The binder covers a largely hydrophobic surface of its target, an Fe2OG dioxygenase domain-containing protein from rosids. The surface includes an exposed β-strand edge and a neighbouring patch of nonpolar side chains, with basic residues around the rim. Every structure and outcome here is a computed prediction, with no binding measurements behind it.

Target: MTRSLGLEDNCFSDLYGNMDIRFNLYPPCPRPDLVLGFKSHSDSSLITHVLQDKEVEGLQFLKGDEWFRAPIVPDALLIIVGDQVEILSNGAFKGAVHQVVIHPDKERISVAAFCYGESYKIEPFERLVDESRPRLYRKMENYGDIFMENYQKGRRTIEEAKIYV

Starting binder, a 68-residue minibinder: SNKEVTLDVSGLSEDEALELFVSTLKEPFGDSGAVILSIEDLGDKTKRVIIYYIEDGELKKMTLTIKF

Here is the predicted structure of the unmutated complex.
Amino acid sequence: MTRSLGLEDNCFSDLYGNMDIRFNLYPPCPRPDLVLGFKSHSDSSLITHVLQDKEVEGLQFLKGDEWFRAPIVPDALLIIVGDQVEILSNGAFKGAVHQVVIHPDKERISVAAFCYGESYKIEPFERLVDESRPRLYRKMENYGDIFMENYQKGRRTIEEAKIYV
Amino acid sequence: SNKEVTLDVSGLSEDEALELFVSTLKEPFGDSGAVILSIEDLGDKTKRVIIYYIEDGELKKMTLTIKF
């Protein structure tokens, strides 16, 4: 069973925007093949920083059609691109699809910091749009609220942002 | 394998630095959108960033030396 504590810190709203910090505890599960600690998704954040367990892997990210485990690297941080950076970068960076698996014998902890921009509106940076790099994403307003509603309904909000020609 | 890159962003505008960071970071982030990194302050406005990423099923490493 996944446990997390939500902590919000919005006192650095200038260049940083809001930040939510979550502490996650994943107890061991004898049948890890039957459940995920956290189902596959992308984050609605700009960037998510994850301090992983010192020893126990559990985070996986999708590359093409395959899942790859995030190794434990001492004194290093896992950096996950969120949907908002995908939009801002006009697709130069993609929001990472990731999931969490459970270890059969060991508990795993992690700390995630979800960094959000200050802006109600998110659109590609003008500098990254020109004749050779056409706009690939719509301007999105109130992305976080739309994301929450779509997530609860099993919809992917980033797909609503993409311009299909 | 191990790739070493030096980026001197001192004297660059914010737009120039953005283009340089985007062009450099596209490879490690790739289509997965995630990396593992550590940052070391070398002093003298210089930072070393070590980036670990998966490419073609292999764990790879890029070392950036960034001069601000």

The binder's second strand pairs with the target's edge, making backbone hydrogen bonds from G33, V35 and V37's starting residue, L37, to target V81, I79 and L77 respectively. Its first helix lies over target F93 and reaches R127 and R133. In each round a script mutates the binder, and the result is compared with the template, meaning the best design so far.

Round 1 makes V49Y and G57N. Binder V49, in the third strand, has no stable contact, while loop residue G57 only grazes target F68. The pair scores above the starting design and becomes the template. N57 now rests against target F68, Y49 brushes target G6, and binder L18 picks up target F125. The added packing may explain the gain, though neither mutation is tested alone.

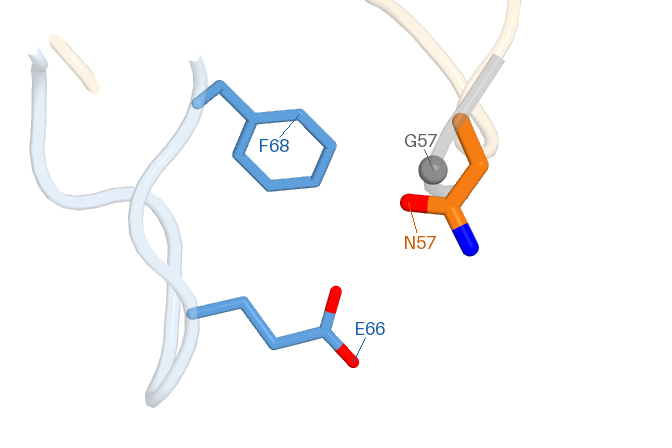
G57N near target E66 and F68, with the old side chain gray, the new one orange and target residues blue. In every panel, a dashed line is a polar contact in that particular model; some don't hold up in repeat predictions, and the text doesn't count them.

Round 2 combines E14D, E19M, F29L and A34V. In the helix, E14 has no steady partner, E19 forms salt bridges with target R127 and R133, and F29 covers target I79, V81 and F93. On the strand, A34 meets target F61. Predicted affinity is lower. The binder shifts, M19 makes no lasting contact, and L29 no longer reaches I79. Losing both charge pairing and aromatic bulk is a plausible cause.

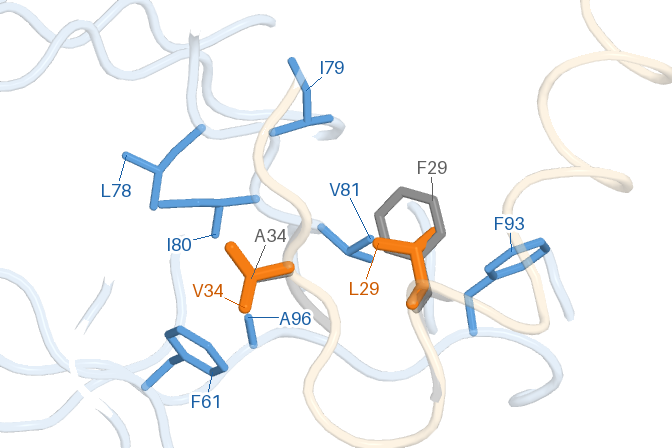
F29L and A34V with target F61, I79, V81 and F93.

Round 3 brings L18Y, K26R, L37V and F68L. L18 sits against target F125 and L128, K26 skims target A92 and F93, and L37 bonds to target L77 while packing against I79. The binder's own F68 has no regular contact. This variant scores below the template. V37 and R26 behave like their predecessors, but Y18 keeps only L128, perhaps because its hydroxyl suits this greasy patch poorly.

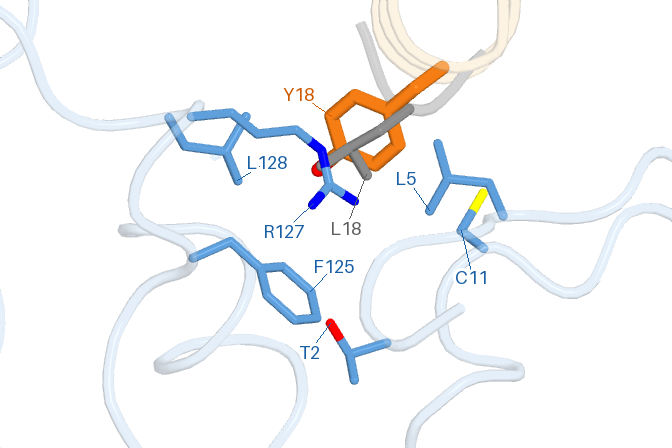
L18Y with target F125, R127 and L128.

Round 4 tries E14S, D15W, Y49M and I54R. E14 is unengaged, D15 leans on target R127, Y49 brushes target G6, and I54 lies against target F68. Predicted affinity comes out far lower. W15 adds target F125, M49 finds target L7 and R54 hydrogen-bonds to target K63, but binder L18 loses L128 and binder E19 loses R133. The new contacts may come at the expense of the helix's fit.

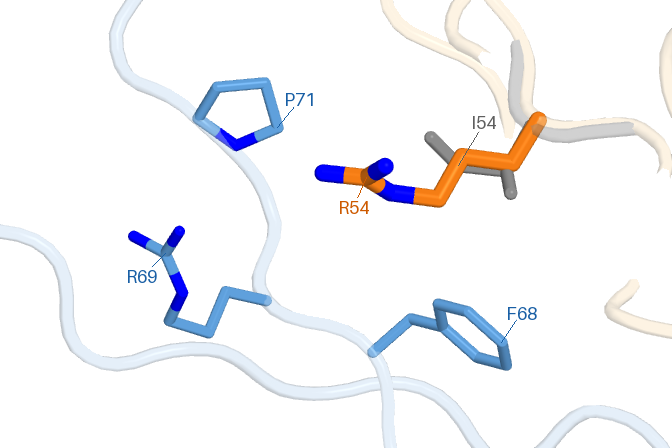
I54R with target F68, R69 and P71.

In round 5 the mutations are F21M, D31N, S32Y and K47H. F21 just reaches target E8 and K47 has no stable partner. In the loop, D31 forms a salt bridge with target K63, which S32 also touches. The result scores below the template. Y32 spreads over target F61, L62, K63 and F68, while binder I54 loses its hold on F68. N31 still hydrogen-bonds to K63, but giving up a negative charge beside that lysine may be costly.

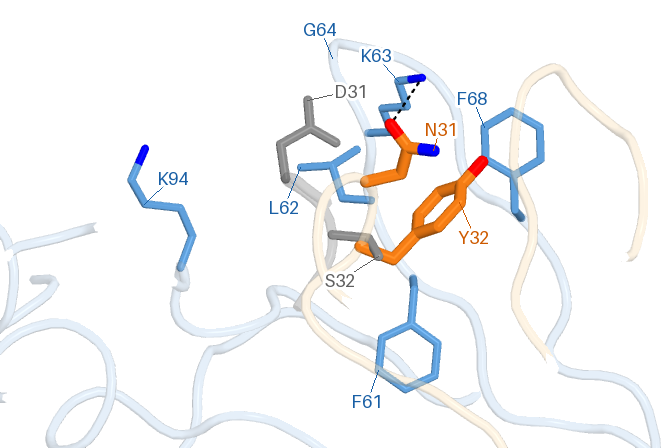
S32Y and D31N with target F61, L62, K63 and F68.

Round 6 pairs D31E, at the salt bridge to target K63, with I36A, where the isoleucine packs against target P71 and V73. Predicted affinity is about unchanged, so the template stays. E31 hydrogen-bonds to the backbone of target G64. A36 keeps V73, and binder I54 takes up P71, which may offset the smaller side chain.

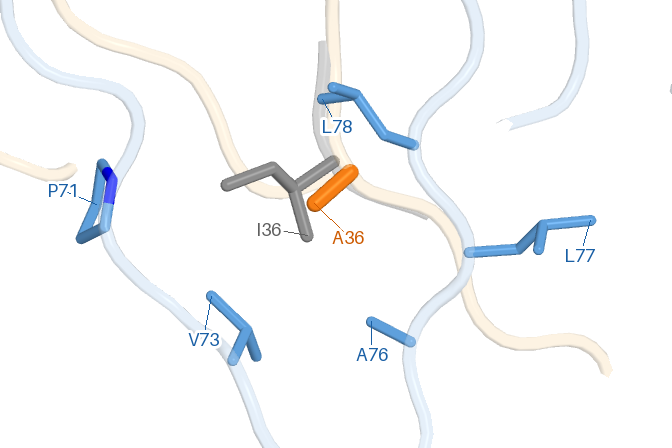
I36A with target P71, V73 and L78.

Round 7 makes E14V and V35Q. E14 has no steady contact, whereas V35 both packs against target I79 and bonds to its backbone. The design scores far below the template. The binder moves, with V14 against target F12, L15 and F125, and Q35 bonded to the backbone of target P71 instead. Binder F29 loses I79 and V81. Disrupted strand pairing is a likely cause, though the new hydrophobic residue at 14 could also pull the helix away.

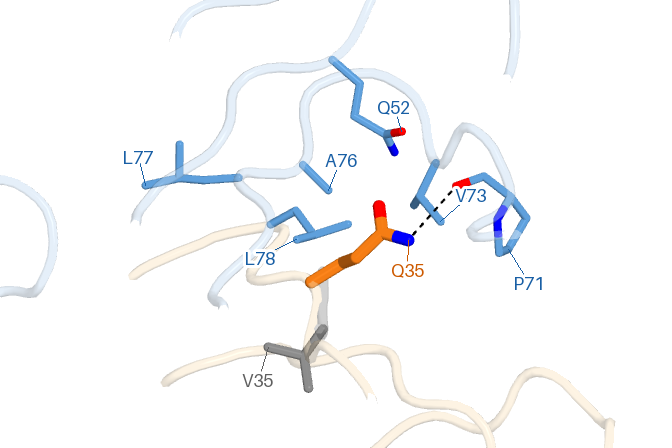
V35Q with target P71, V73 and L78, the old binder superimposed on the new pose.

Round 8 changes the third strand with K47I and Y52R. K47 makes no regular contact, and Y52 rests on target V73. The variant scores level with the template, which is retained. I47 is equally unengaged and R52 still meets V73, suggesting that arginine's aliphatic stem can stand in for the ring.

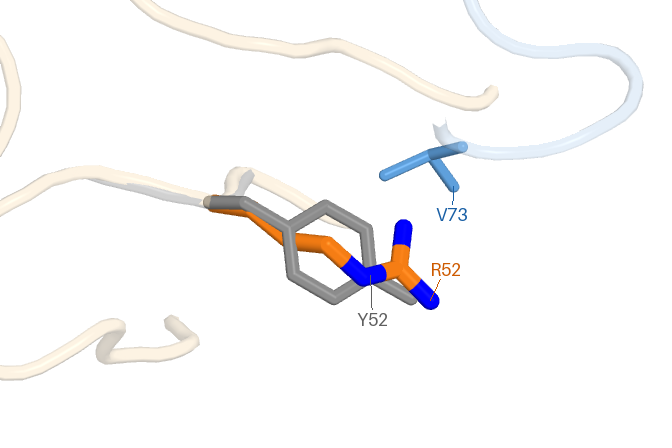
Y52R with target V73.

Round 9 tests V35Y and F68M, replacing the valine paired with target I79 and a binder phenylalanine with no steady partner. Predicted affinity is lower. Y35 lies across target P71, V73, A76 and L78 and bonds to the P71 backbone in place of I79. The binder's loop also loses its contacts with target K63. As with glutamine, the larger side chain seems incompatible with the original pairing.

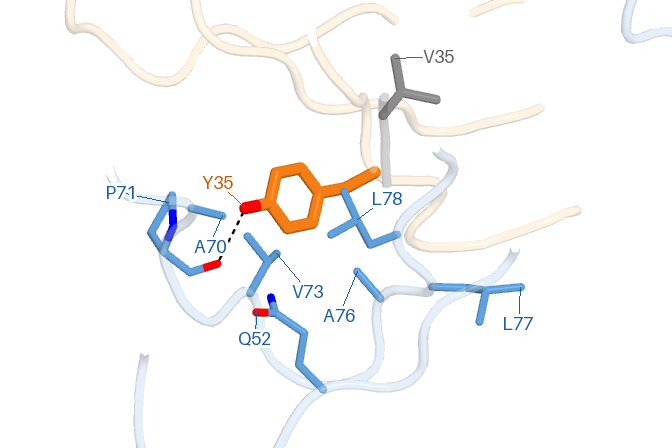
V35Y with target P71, V73, A76 and L78, the old binder superimposed on the new pose.

Round 10 introduces E19A and F21L. E19 pairs with target R127 and R133, while F21 only grazes target E8. This one scores below the template. A19 hardly reaches R127, and L21 has no stable contact. Together with round 2, this suggests that the arginines favor an acidic partner at 19.

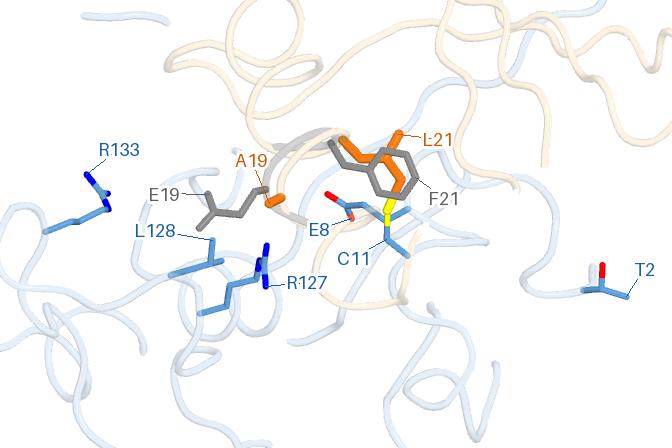
E19A and F21L with target E8, R127 and R133.

Round 11 applies V35P and F68I, again at the partner of target I79 and the binder's unengaged phenylalanine. Predicted affinity is far lower, and no reliable binding mode emerges. Proline lacks the amide hydrogen used in strand pairing and distorts β-strands, making it the likelier culprit.

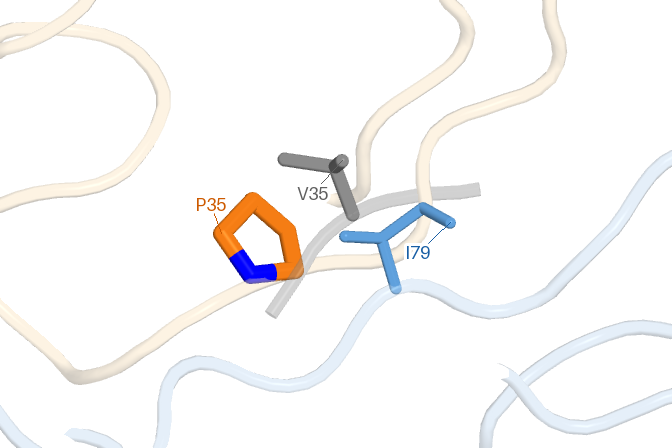
V35P with target I79, the variant superimposed on the template's pose.

Round 12 makes V22I and L37F. V22 contacts target F93 and L128, and L37 bonds to target L77 and packs against I79. The pair scores below the template. Both replacements keep those contacts, but binder L18 loses target F125 and binder V35 stops packing against I79. The extra bulk may nudge neighbours aside, although the contacts give no clear explanation.

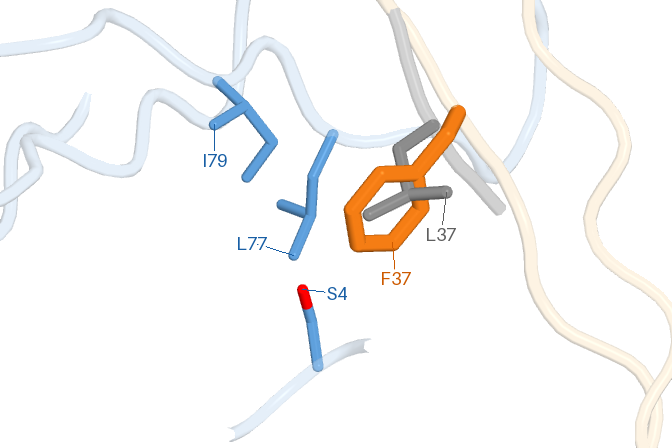
L37F with target S4, L77 and I79.

Round 13 combines G33S and Y52M. G33 makes a backbone hydrogen bond with target V81, and Y52 rests on target V73. Predicted affinity ends up far lower. The binder is displaced: S33 bonds to the backbone of target L62, M52 barely reaches target P71, and binder F29 loses I79 and V81. Position 33 may have no room for a side chain, or may need glycine's backbone freedom.

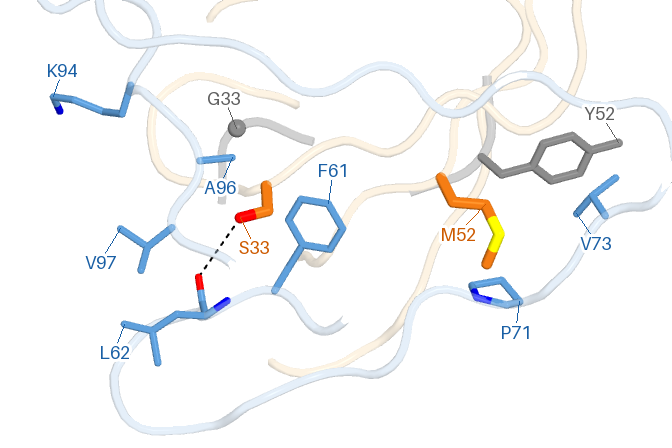
G33S and Y52M with target F61, L62, P71 and V73.

Round 14 has L25N and G33V. L25 packs against target F93, and G33 is the partner of target V81. The variant scores far below the template, and the model cannot place it with confidence. Valine would aggravate any crowding at 33, while asparagine puts a polar group on a hydrophobic face. Either could be responsible.

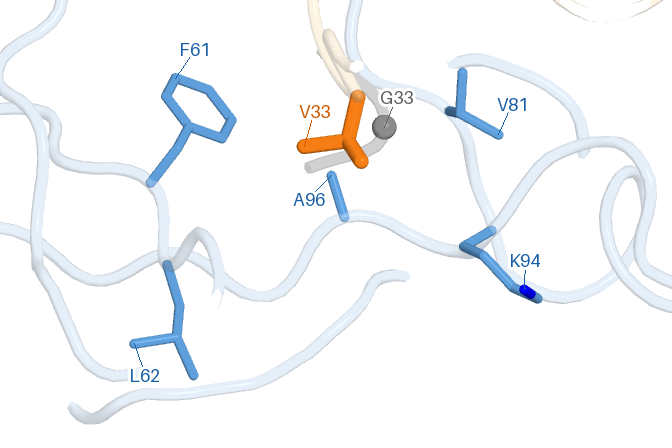
G33V with target F61, L62 and V81.

Round 15 tries D31W and N57F, at the loop residues that form a salt bridge with target K63 and touch target F68, respectively. Predicted affinity is far lower, with no dependable pose to inspect. Tryptophan removes the charge facing K63, and two large aromatics may be hard to fit into these loops.

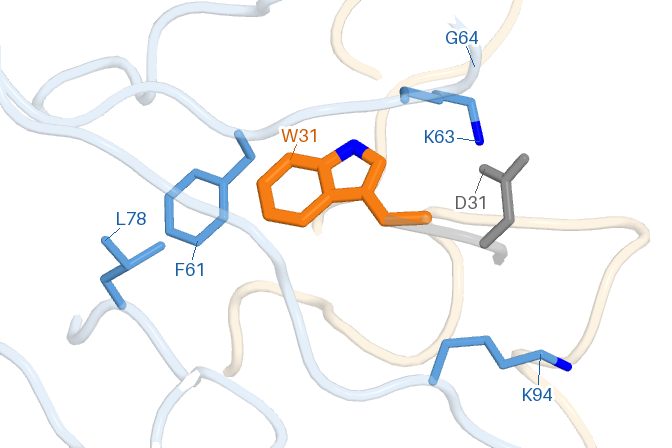
D31W with target F61, K63 and G64, the variant superimposed on the template's pose.

Round 16 brings L18F, K26E, L37V and I39T. L18 touches target F125 and L128, K26 skims target A92 and F93, L37 engages target L77 and I79, and I39 has no steady contact. The design scores above the template and replaces it, carrying all four mutations forward. F18 nestles among target L88, S89, F93, F125 and L128. E26 packs against A92 and forms a salt bridge with target R133, while V37 preserves the strand contacts.

L37V also appears in round 3, alongside Y18 and R26. The contrast suggests that this patch prefers a ring without a hydroxyl and that its rim prefers an acid, but the two effects cannot be separated.

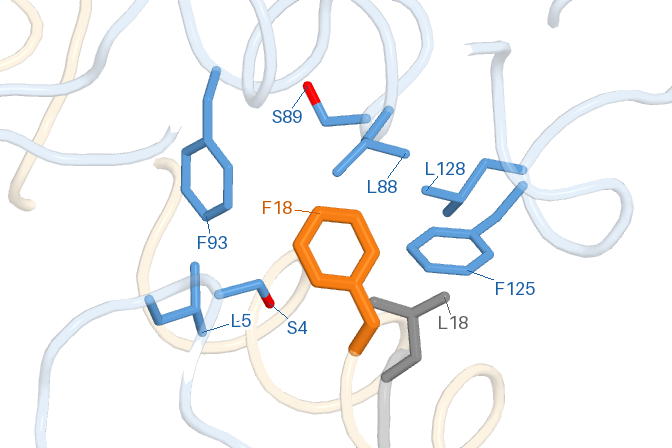
L18F with target L88, S89, F93, F125 and L128.

Round 17 makes D31E and S32I. In this template, D31 packs against target K63, forms a salt bridge with it and bonds to the backbone of target G64. S32 touches K63. Predicted affinity is higher, and the pair joins the template. E31 keeps the packing and the G64 bond without the salt bridge, while I32 adds target F61. Since D31E accompanies no net change in round 6, the new hydrophobic contact is the more likely source, though I32 is never tested alone.

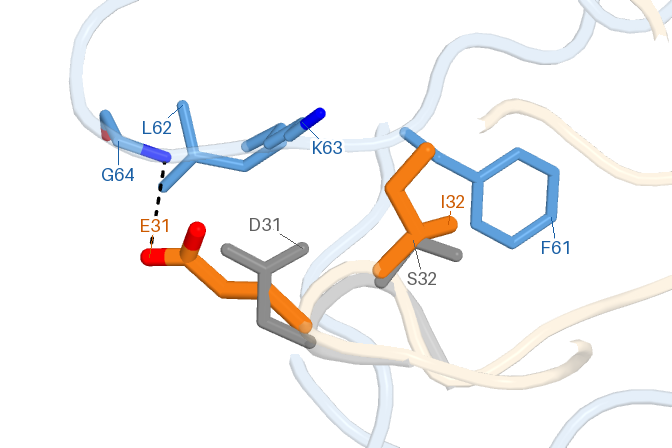
S32I and D31E with target F61, K63 and G64.

Round 18 tests F21I and A34D. F21 lightly touches target F93, and A34 is tucked against target F61 and I80. The variant scores far below the template and has no trustworthy pose. Burying a carboxylate between those nonpolar side chains is probably expensive, although losing the ring at 21 may contribute.

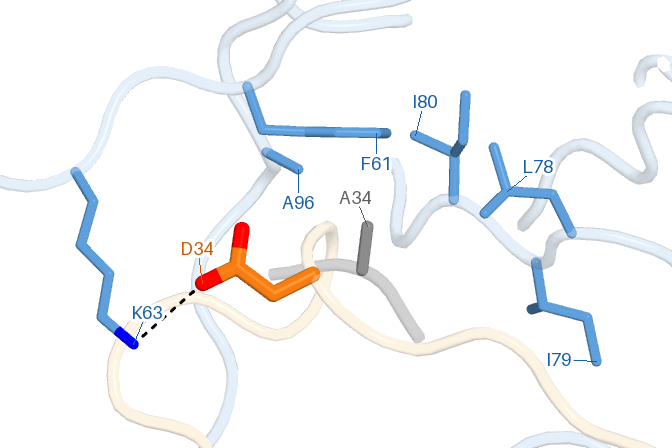
A34D with target F61, L78, I79 and I80.

The best design overall is the template from round 17, carrying L18F, K26E, D31E, S32I, L37V, I39T, V49Y and G57N. Its predicted affinity is far higher than the starting design's, and its interface is modelled with confidence.

Final binder: SNKEVTLDVSGLSEDEAFELFVSTLEEPFGEIGAVIVSTEDLGDKTKRYIIYYIEDNELKKMTLTIKF

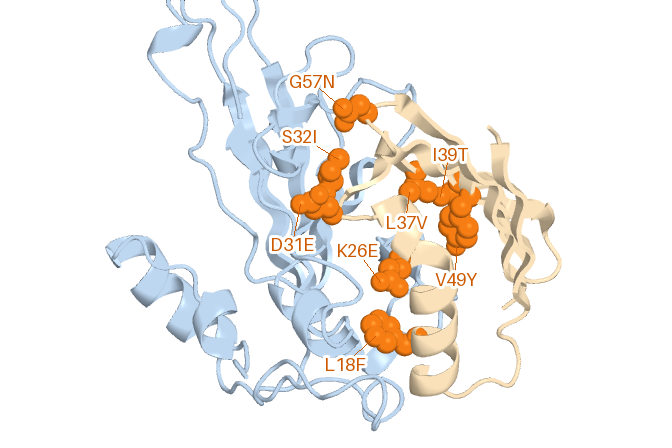
The final complex, with the target pale blue, the binder pale orange and side chains that differ from the start as orange spheres.

The predictions favor a binder that keeps its strand paired with target V81, I79 and L77. That means glycine at binder position 33, a small nonpolar residue at 34, valine at 35, and valine or leucine at 37. On the helix, they favor a hydrophobic face of F18, V22, L25 and F29 around target F93, with F18 also reaching L88, F125 and L128.

At the rim, the favored binder residues are acidic: E19 toward target R127, E26 near R133, and aspartate or glutamate at 31 beside K63. A nonpolar side chain at 32 can cover target F61, while positions 36, 47 and 52 appear to tolerate some change.

The predictions argue against any side chain at 33, a charge at 34, proline or large residues at 35, and removing the acids at 19 or 31. These preferences are inferred from mutations made in combination, and they suggest that new contacts help most when the strand and helix stay in place.